# Fitting a nanobody to a DUF695 protein

A binding site made mostly of beta strands poses a problem of mixed chemistry. Oily and aromatic side chains lie beside charged ones, and a binder must cover the former without stranding the latter away from water. Our target, a DUF695 domain-containing protein from Bacteroidota, presents such a surface.

Target sequence: MKKEITPPIVENIAVAIVPEQNEENEKVWNVYLLNLRETDIEGVIISSKGYGFINNEQRNTSVLRHFIQTLPAKSYSKIEPIIEEVFALNNEYWVSFFYNNTLYDKKYVFLAESICESFFTDIPLIKKRGVLII

Starting nanobody: EVQLVESGGGLVQAGGSLRLSCAASGFTEEIERGTWYRQAPGKEREWVAAIFDIGITYYADSVKGRFTISRDNSKNTVYLQMNSLKPEDTAVYYCNVRVMSSEEDGGGYWGQGTQVTVSS

Modelled complex:
């Protein structure tokens, strides 16, 4: 299609991947959605997919979807666990939400091999370190 | 090649109804999100309705209760049933479709638009 339509810009919405321990003291990794805005967002839909190559073989994960009716201003939600086997892939998160009668969306891509301690930073709102995309 | 074909626009009297269709082809995956936007002359494009593959629908306040978005996965088609039309609904209506393999524009693929004109 030739006609260009400028989508609304997503600001102050972040996705983070954080190492944690479960109840059995095992290391697990969890994906979080952070609302860093001063306003609530509604009808939040997150779709996740992994893709890329492992050992020269193309790999694609299943697509997972999550729904959050309301994510309050300055809050976060745990979306899903993620396993280390897929860190060799690109891990894509499409986040959609509604605010003020407007649909927003943004794609967040953790590139292959980017989920590692050398890229850790302090995660806003969460008192933990991990990989963050704003 | 992905193609979107919009149809169902036209001229209708106030209080009437129209059903828009947006048929998508060239996909190997299901439609994840179907969306309708509209743009009146000299105005900014505005979002109208959205339907997601998980069955959730959303509507702009100005059309809530009058418009119904739906889809038929067997035909890869998104519909907009517009009832109780008002002159203020006069606009070019655009379909936007996202699939899981969308890469480029972040918002999916756009149709060419179909004109809806509501006379009083």
């Amino acid at each position: 299609m030739k006609k260009e339509i400028t989508p609304p810009i997503v600001e102050n919405i972040a996705v983070a991947i954080v190492p944690e321990q479960n109840e059995e003291n095992e290391k697990v990794w969890n994906v979080y959605l952070l609302n860093l805005r001063e306003t609530d967002i509604e009808g939040v839909i997150i779709s996740s997919k992994g893709y890329g190559f492992i050992n020269n073989e193309q790999r694609n994960t299943s697509v997972l979807r999550h729904f959050i009716q309301t994510l309050p201003a300055k809050s976060y939600s745990k979306i899903e666990p993620i396993i280390e086997e897929v860190f060799a892939l690109n891990n894509e998160y499409w986040v959609s939400f509604f605010y003020n009668n407007t649909l927003y969306d943004k794609k967040y891509v953790f590139l292959a091999e980017s989920i590692c301690e050398s890229f850790f930073t302090d995660i806003p709102l969460i008192k933990k370190r991990g990989v963050l995309i704003i | 090649e992905v193609q979107l074909v919009e149809s169902g626009g036209g001229l209708v009297q106030a209080g009437g109804s129209l059903r828009l269709s947006c048929a998508a082809s060239g996909f190997t995956e299901e439609i994840e999100r179907g969306t309708w936007y509209r743009q009146a002359p000299g105005k900014e494009r505005e979002w109208v309705a959205a339907i997601f593959d998980i069955g959730i629908t959303y509507y702009a306040d100005s059309v809530k209760g009058r418009f119904t978005i739906s889809r038929d996965n067997s035909k890869n088609t998104v519909y907009l049933q517009m009832n109780s039309l008002k002159p203020e609904d006069t606009a070019v209506y655009y379909c936007n479709v996202r699939v899981m393999s969308s890469e480029e524009d972040g918002g999916g693929y756009w149709g060419q638009g179909t004109q809806v004109t509501v006379s009083s």

The structures are computed rather than measured, and every effect on binding reflects how a prediction model rates the interface. Numbering runs sequentially along each chain, with no antibody scheme.

At the start, the nanobody's binding loop CDR1 reaches target S47, L103 and D105, CDR2 meets target I45, R65, F67 and F98, and CDR3 touches target V63 and W94. Every step makes changes to the working design, the best nanobody so far.

Step 1. Problem: What do F52A, I56L and G106P do together? Solution: Predicted affinity falls sharply. In the starting design, binder F52 rests against target I45, S96 and F98, binder I56 meets target F67, and binder G106 grazes target W94. Alanine plausibly leaves an oily patch uncovered, but the variant cannot be placed reliably.

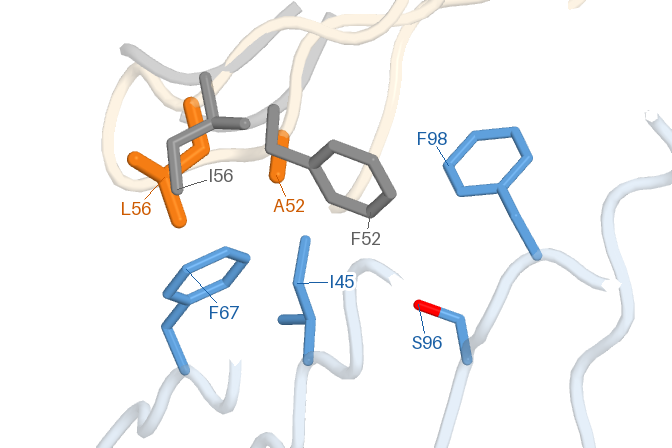
F52A and I56L beside target I45, F67, S96 and F98, with old side chains gray, new ones orange and target residues blue. Here and below, any dashes link polar atoms that lie close in one sampled model; a bond that most other predictions lack is treated as absent in the text.

Step 2. Problem: How does R33K fare with Y58L? Solution: The pair is far inferior by the score. Binder R33 forms a salt bridge with target D105 and leans on target L103, while binder Y58 covers target G43 and F98. Lysine lacks arginine's broad charged tip and leucine lacks a ring. Either loss could matter, though the new geometry is uncertain.

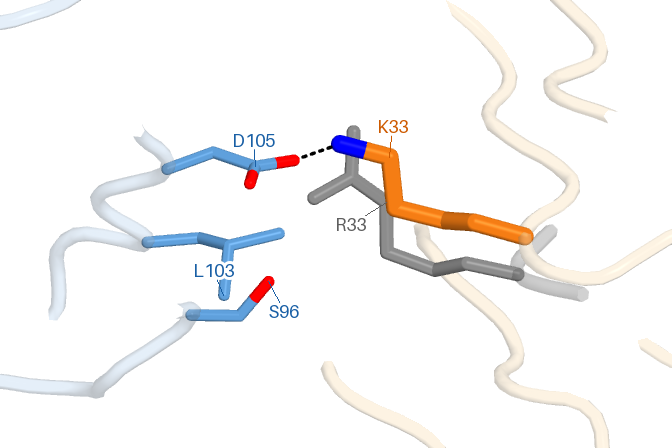
R33K near target S96, L103 and D105.

Step 3. Problem: What about E32D with M100Y? Solution: Predicted affinity falls. Binder E32 hydrogen-bonds to target S47, and binder M100 lies against target V63. Aspartate may reach too short, or tyrosine may be too bulky, but there is no dependable structure to check.

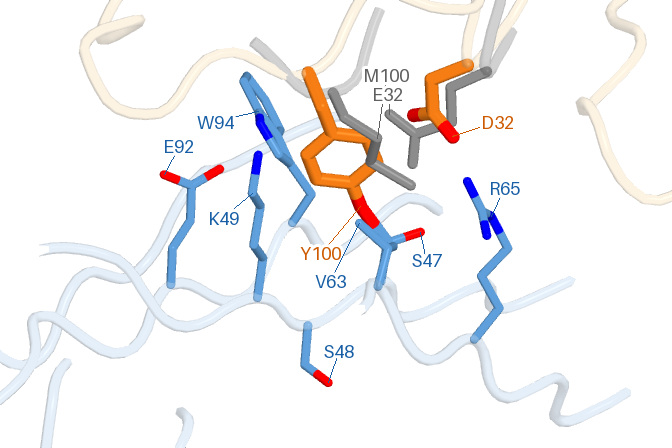
M100Y and E32D among target residues including S47, K49, V63 and R65.

Step 4. Problem: What follows from I54L and R98F? Solution: Predicted affinity drops steeply. Binder I54 touches target I45 and R65, while binder R98 lies on target W94, hydrogen-bonds to target S96 and pairs with target D105. Phenylalanine brings a rigid, uncharged ring that may fit poorly here, although the variant's placement is unresolved.

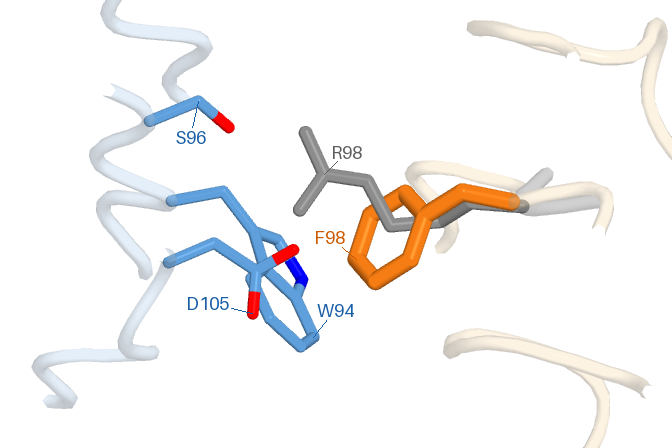
R98F, laid onto the earlier design's pose, with target W94, S96 and D105.

Step 5. Problem: How do R98K and G108F compare? Solution: Predicted affinity rises, and both enter the working design. Binder K98 keeps the contact with target W94 but gives up arginine's polar bonds. Binder F108 lies against target W94 and D105, where glycine had no lasting contact, and the backbone of binder E104 gains a hydrogen bond to target K107. The added packing may outweigh the lost bonds.

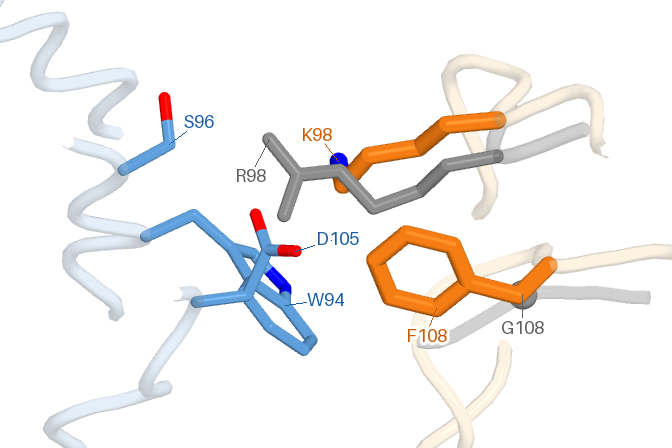
R98K and G108F with target W94, S96 and D105.

Step 6. Problem: What happens with T35F and Y58N? Solution: The variant is far inferior by the score. Binder T35 only brushes target L103, but may lack room for a ring. Asparagine, meanwhile, removes the ring covering target G43 and F98. With no trustworthy model of this complex, both explanations are tentative.

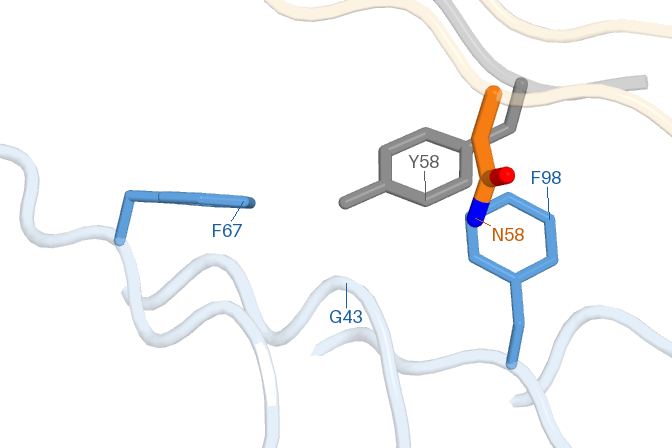
Y58N beside target G43, F67 and F98.

Step 7. Problem: What does R33K do alongside G106E? Solution: Predicted affinity falls a long way. Binder G106 only skims target W94, whereas binder R33 holds the salt bridge to target D105. The new contacts are unclear, but R33K recurring in a large loss suggests that positive charge alone is insufficient there.

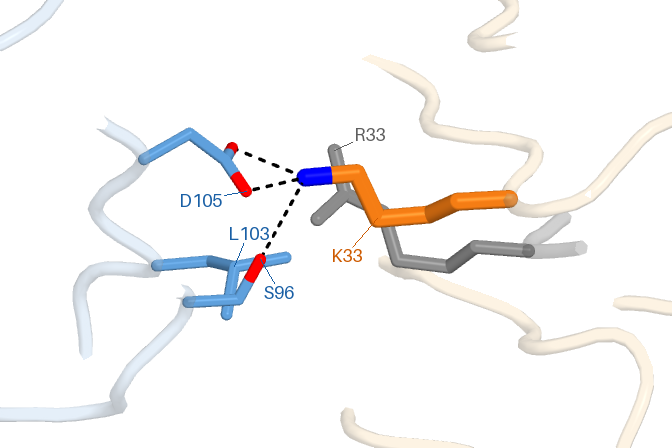
R33K with target S96, L103 and D105.

Step 8. Problem: What comes of Y58F and S102Y? Solution: The pair is superior by the score and is carried forward. Without its hydroxyl, binder F58 adds target I45 and F67 to its contacts with target G43 and F98, as suits an oily patch. Binder S102 hardly reached target K49, but its replacement lies against target K49, Y51 and N60 and hydrogen-bonds to the backbone of target T61. These gains seem to outweigh costs elsewhere, including binder K98 now sitting near the like charge of target K49.

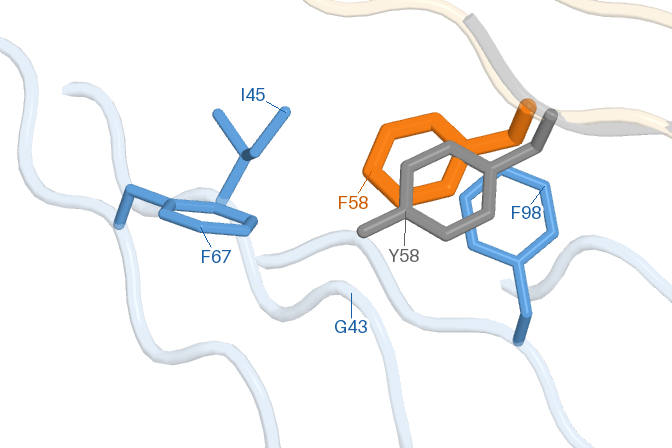
Y58F among target G43, I45, F67 and F98.

Step 9. Problem: Where do F58S and S101D lead? Solution: Predicted affinity falls sharply. Binder D101 preserves the backbone hydrogen bond to target K49, but binder S58 keeps only target F98 from the ring's former neighbours. Lost hydrophobic coverage is the likelier cause.

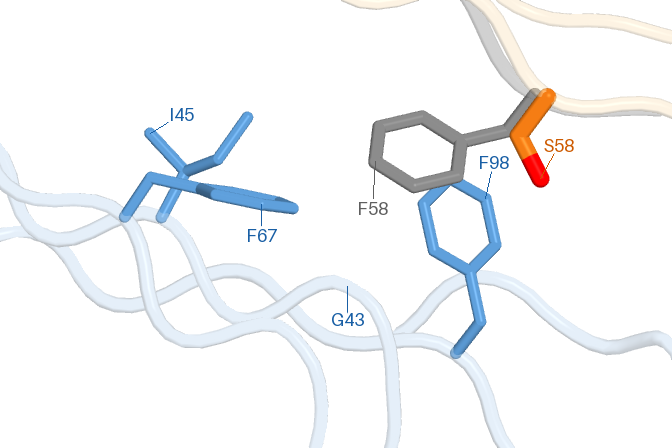
F58S with target G43, I45, F67 and F98.

Step 10. Problem: And F58D with Y102Q? Solution: By the score, this is far inferior. The changes remove the rings lying on target F67 and Y51, and aspartate offers a charge to an oily surface. That is probably costly, though no reliable bound arrangement emerges.

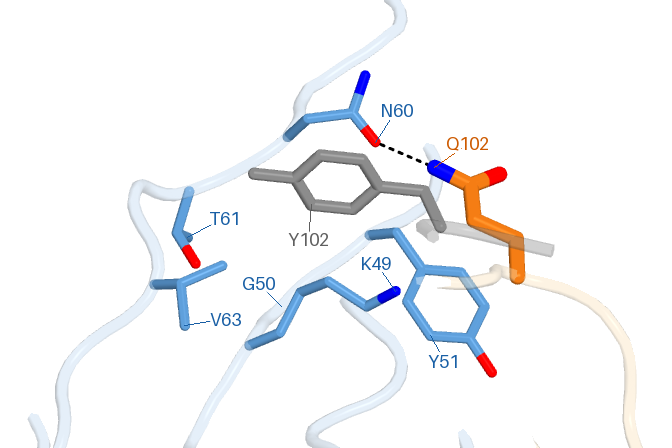
Y102Q near target K49, Y51, N60 and T61.

Step 11. Problem: What is the effect of S101A and Y102E? Solution: Predicted affinity falls. Binder A101 loses the backbone hydrogen bond to target K49, and binder E102 merely grazes that lysine, giving up tyrosine's other contacts. An opposite charge appears a poor substitute for a ring here.

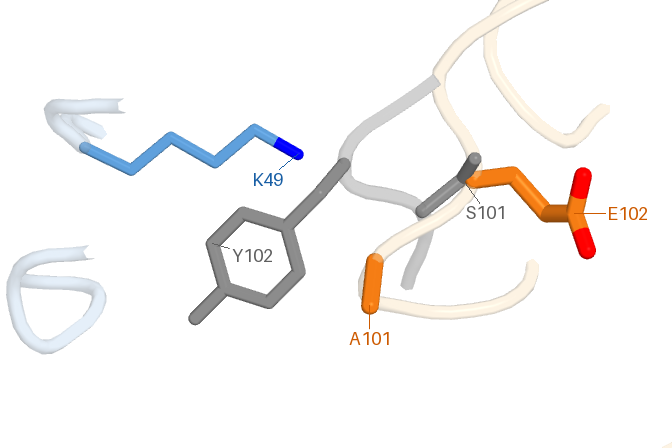
Y102E and S101A near target K49, with the old binder laid onto the new pose.

Step 12. Problem: How do E32I and F58Y perform? Solution: They are inferior by the score. Binder position 32 trades its current salt bridge with target R65 for contact with target W94. Restoring the hydroxyl at binder position 58 loses target I45 and F67. Either could explain the decline.

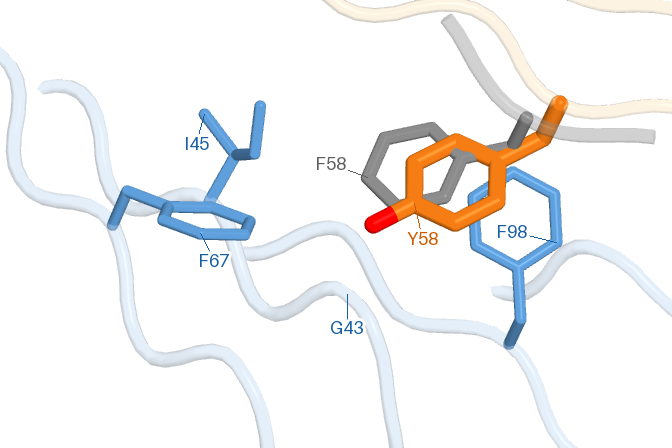
F58Y beside target G43, I45, F67 and F98.

Step 13. Problem: What do I54M and K98H bring? Solution: Predicted affinity falls. Binder M54 keeps target R65 and adds target I45. Binder H98 stays on target W94, relieves the like-charge pairing and hydrogen-bonds to target K107, although binder E104 loses its own bond there. These mostly favorable contacts do not explain the result.

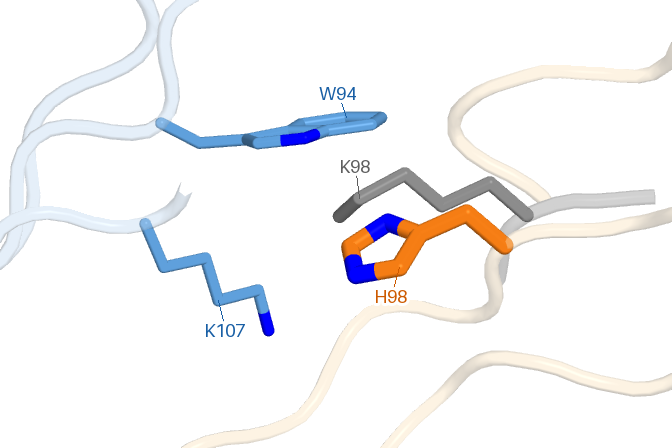
K98H with target W94 and K107.

Step 14. Problem: What happens when M100L accompanies S101P? Solution: The variant is inferior by the score. Binder L100 still meets target V63, but binder P101 loses the backbone hydrogen bond to target K49, and binder Y102 slips off target Y51 and N60. Proline's constrained backbone may reshape the loop.

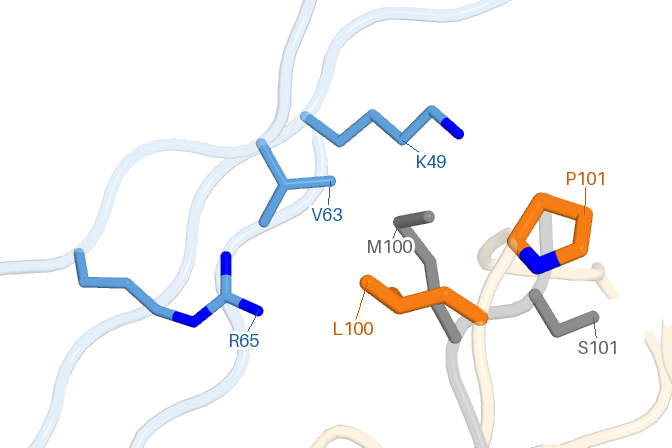
M100L and S101P near target K49, V63 and R65.

Step 15. Problem: How about F58L and F108L? Solution: Predicted affinity drops steeply. Binder L108 still touches target W94, whereas binder L58 loses target G43, I45 and F67, retaining target F98. This suggests that the patch needs a ring's breadth as well as its oiliness.

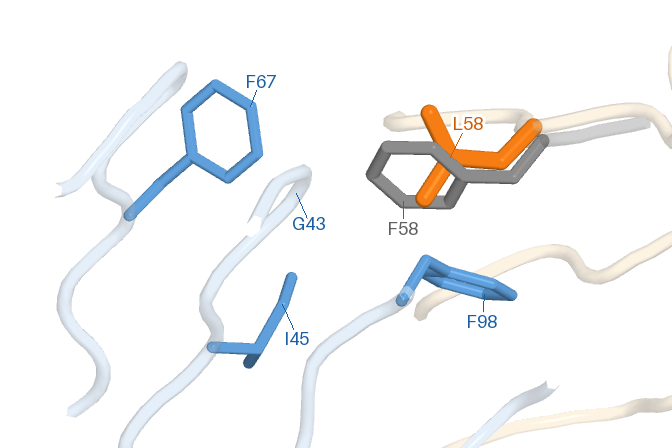
F58L among target G43, I45, F67 and F98.

Step 16. Problem: What happens when M100L accompanies E103G? Solution: Predicted affinity rises, and the working design takes both. Binder L100 only brushes target K49 and V63, where methionine rested on the valine. Binder G103 skims target Y51, E92 and K107, where glutamate had no stable partner. Such light contacts explain little, though glycine may let the loop relax.

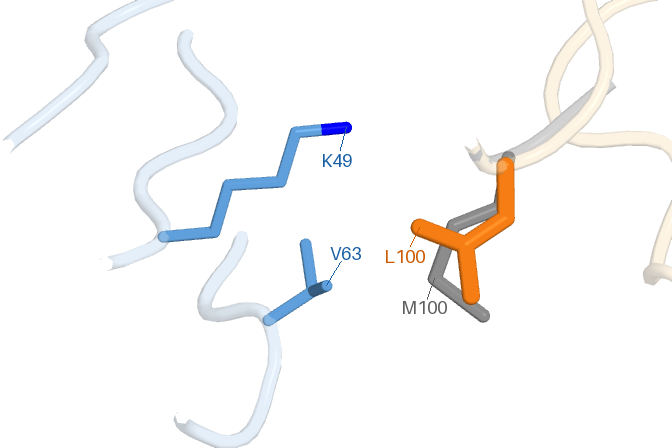
M100L beside target K49 and V63.

Step 17. Problem: What results from I56N, G106Q and G107Y? Solution: The combination is superior by the score and is kept. Binder N56 retains the contact with target F67, and binder Q106, like glycine before it, finds no steady partner. Binder Y107 newly lies against target W94 and hydrogen-bonds to target E92, making it the likeliest contributor, although no change is tested alone.

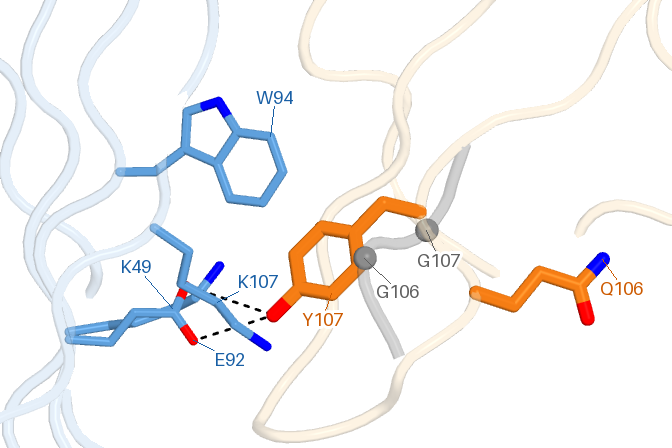
G107Y and G106Q with target K49, E92, W94 and K107.

The design from step 17 is the best overall, far superior to the start by the score and with a confidently predicted interface. It carries I56N, Y58F, R98K, M100L, S102Y, E103G, G106Q, G107Y and G108F.

Final sequence: EVQLVESGGGLVQAGGSLRLSCAASGFTEEIERGTWYRQAPGKEREWVAAIFDIGNTFYADSVKGRFTISRDNSKNTVYLQMNSLKPEDTAVYYCNVKVLSYGEDQYFYWGQGTQVTVSS

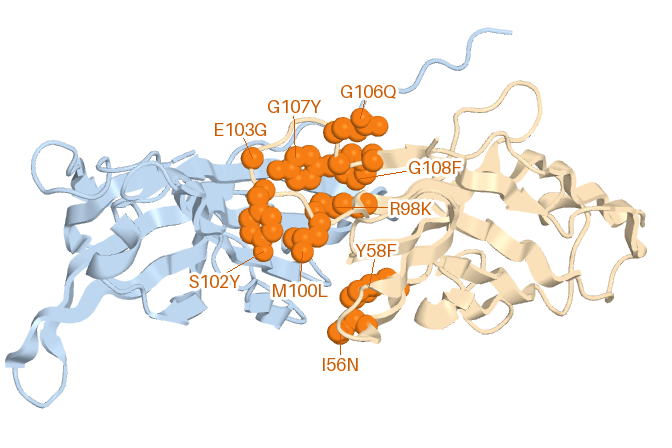
The final complex, with the target pale blue, the binder pale orange and side chains that differ from the start as orange spheres.

What does this target want? Because the changes come in groups, individual preferences are inferences, but the predictions favor well-placed aromatic rings. Binder F58 covers target G43, I45, F67 and F98, with binder F52 and W47 sharing that last ring. Binder Y102 spans target K49, Y51 and N60, while binder Y107 and F108 meet target W94. Phenylalanine suits the oily patch, and tyrosine suits places where its hydroxyl can find a partner.

Around the rings, the predictions favor keeping binder R33 against target D105, acidic binder E32 and D53 against target R65, and the backbone bond from binder S101 to target K49. They disfavor designs with a nonaromatic side chain at binder position 52, 58 or 102, lysine at binder position 33, or proline at binder position 101.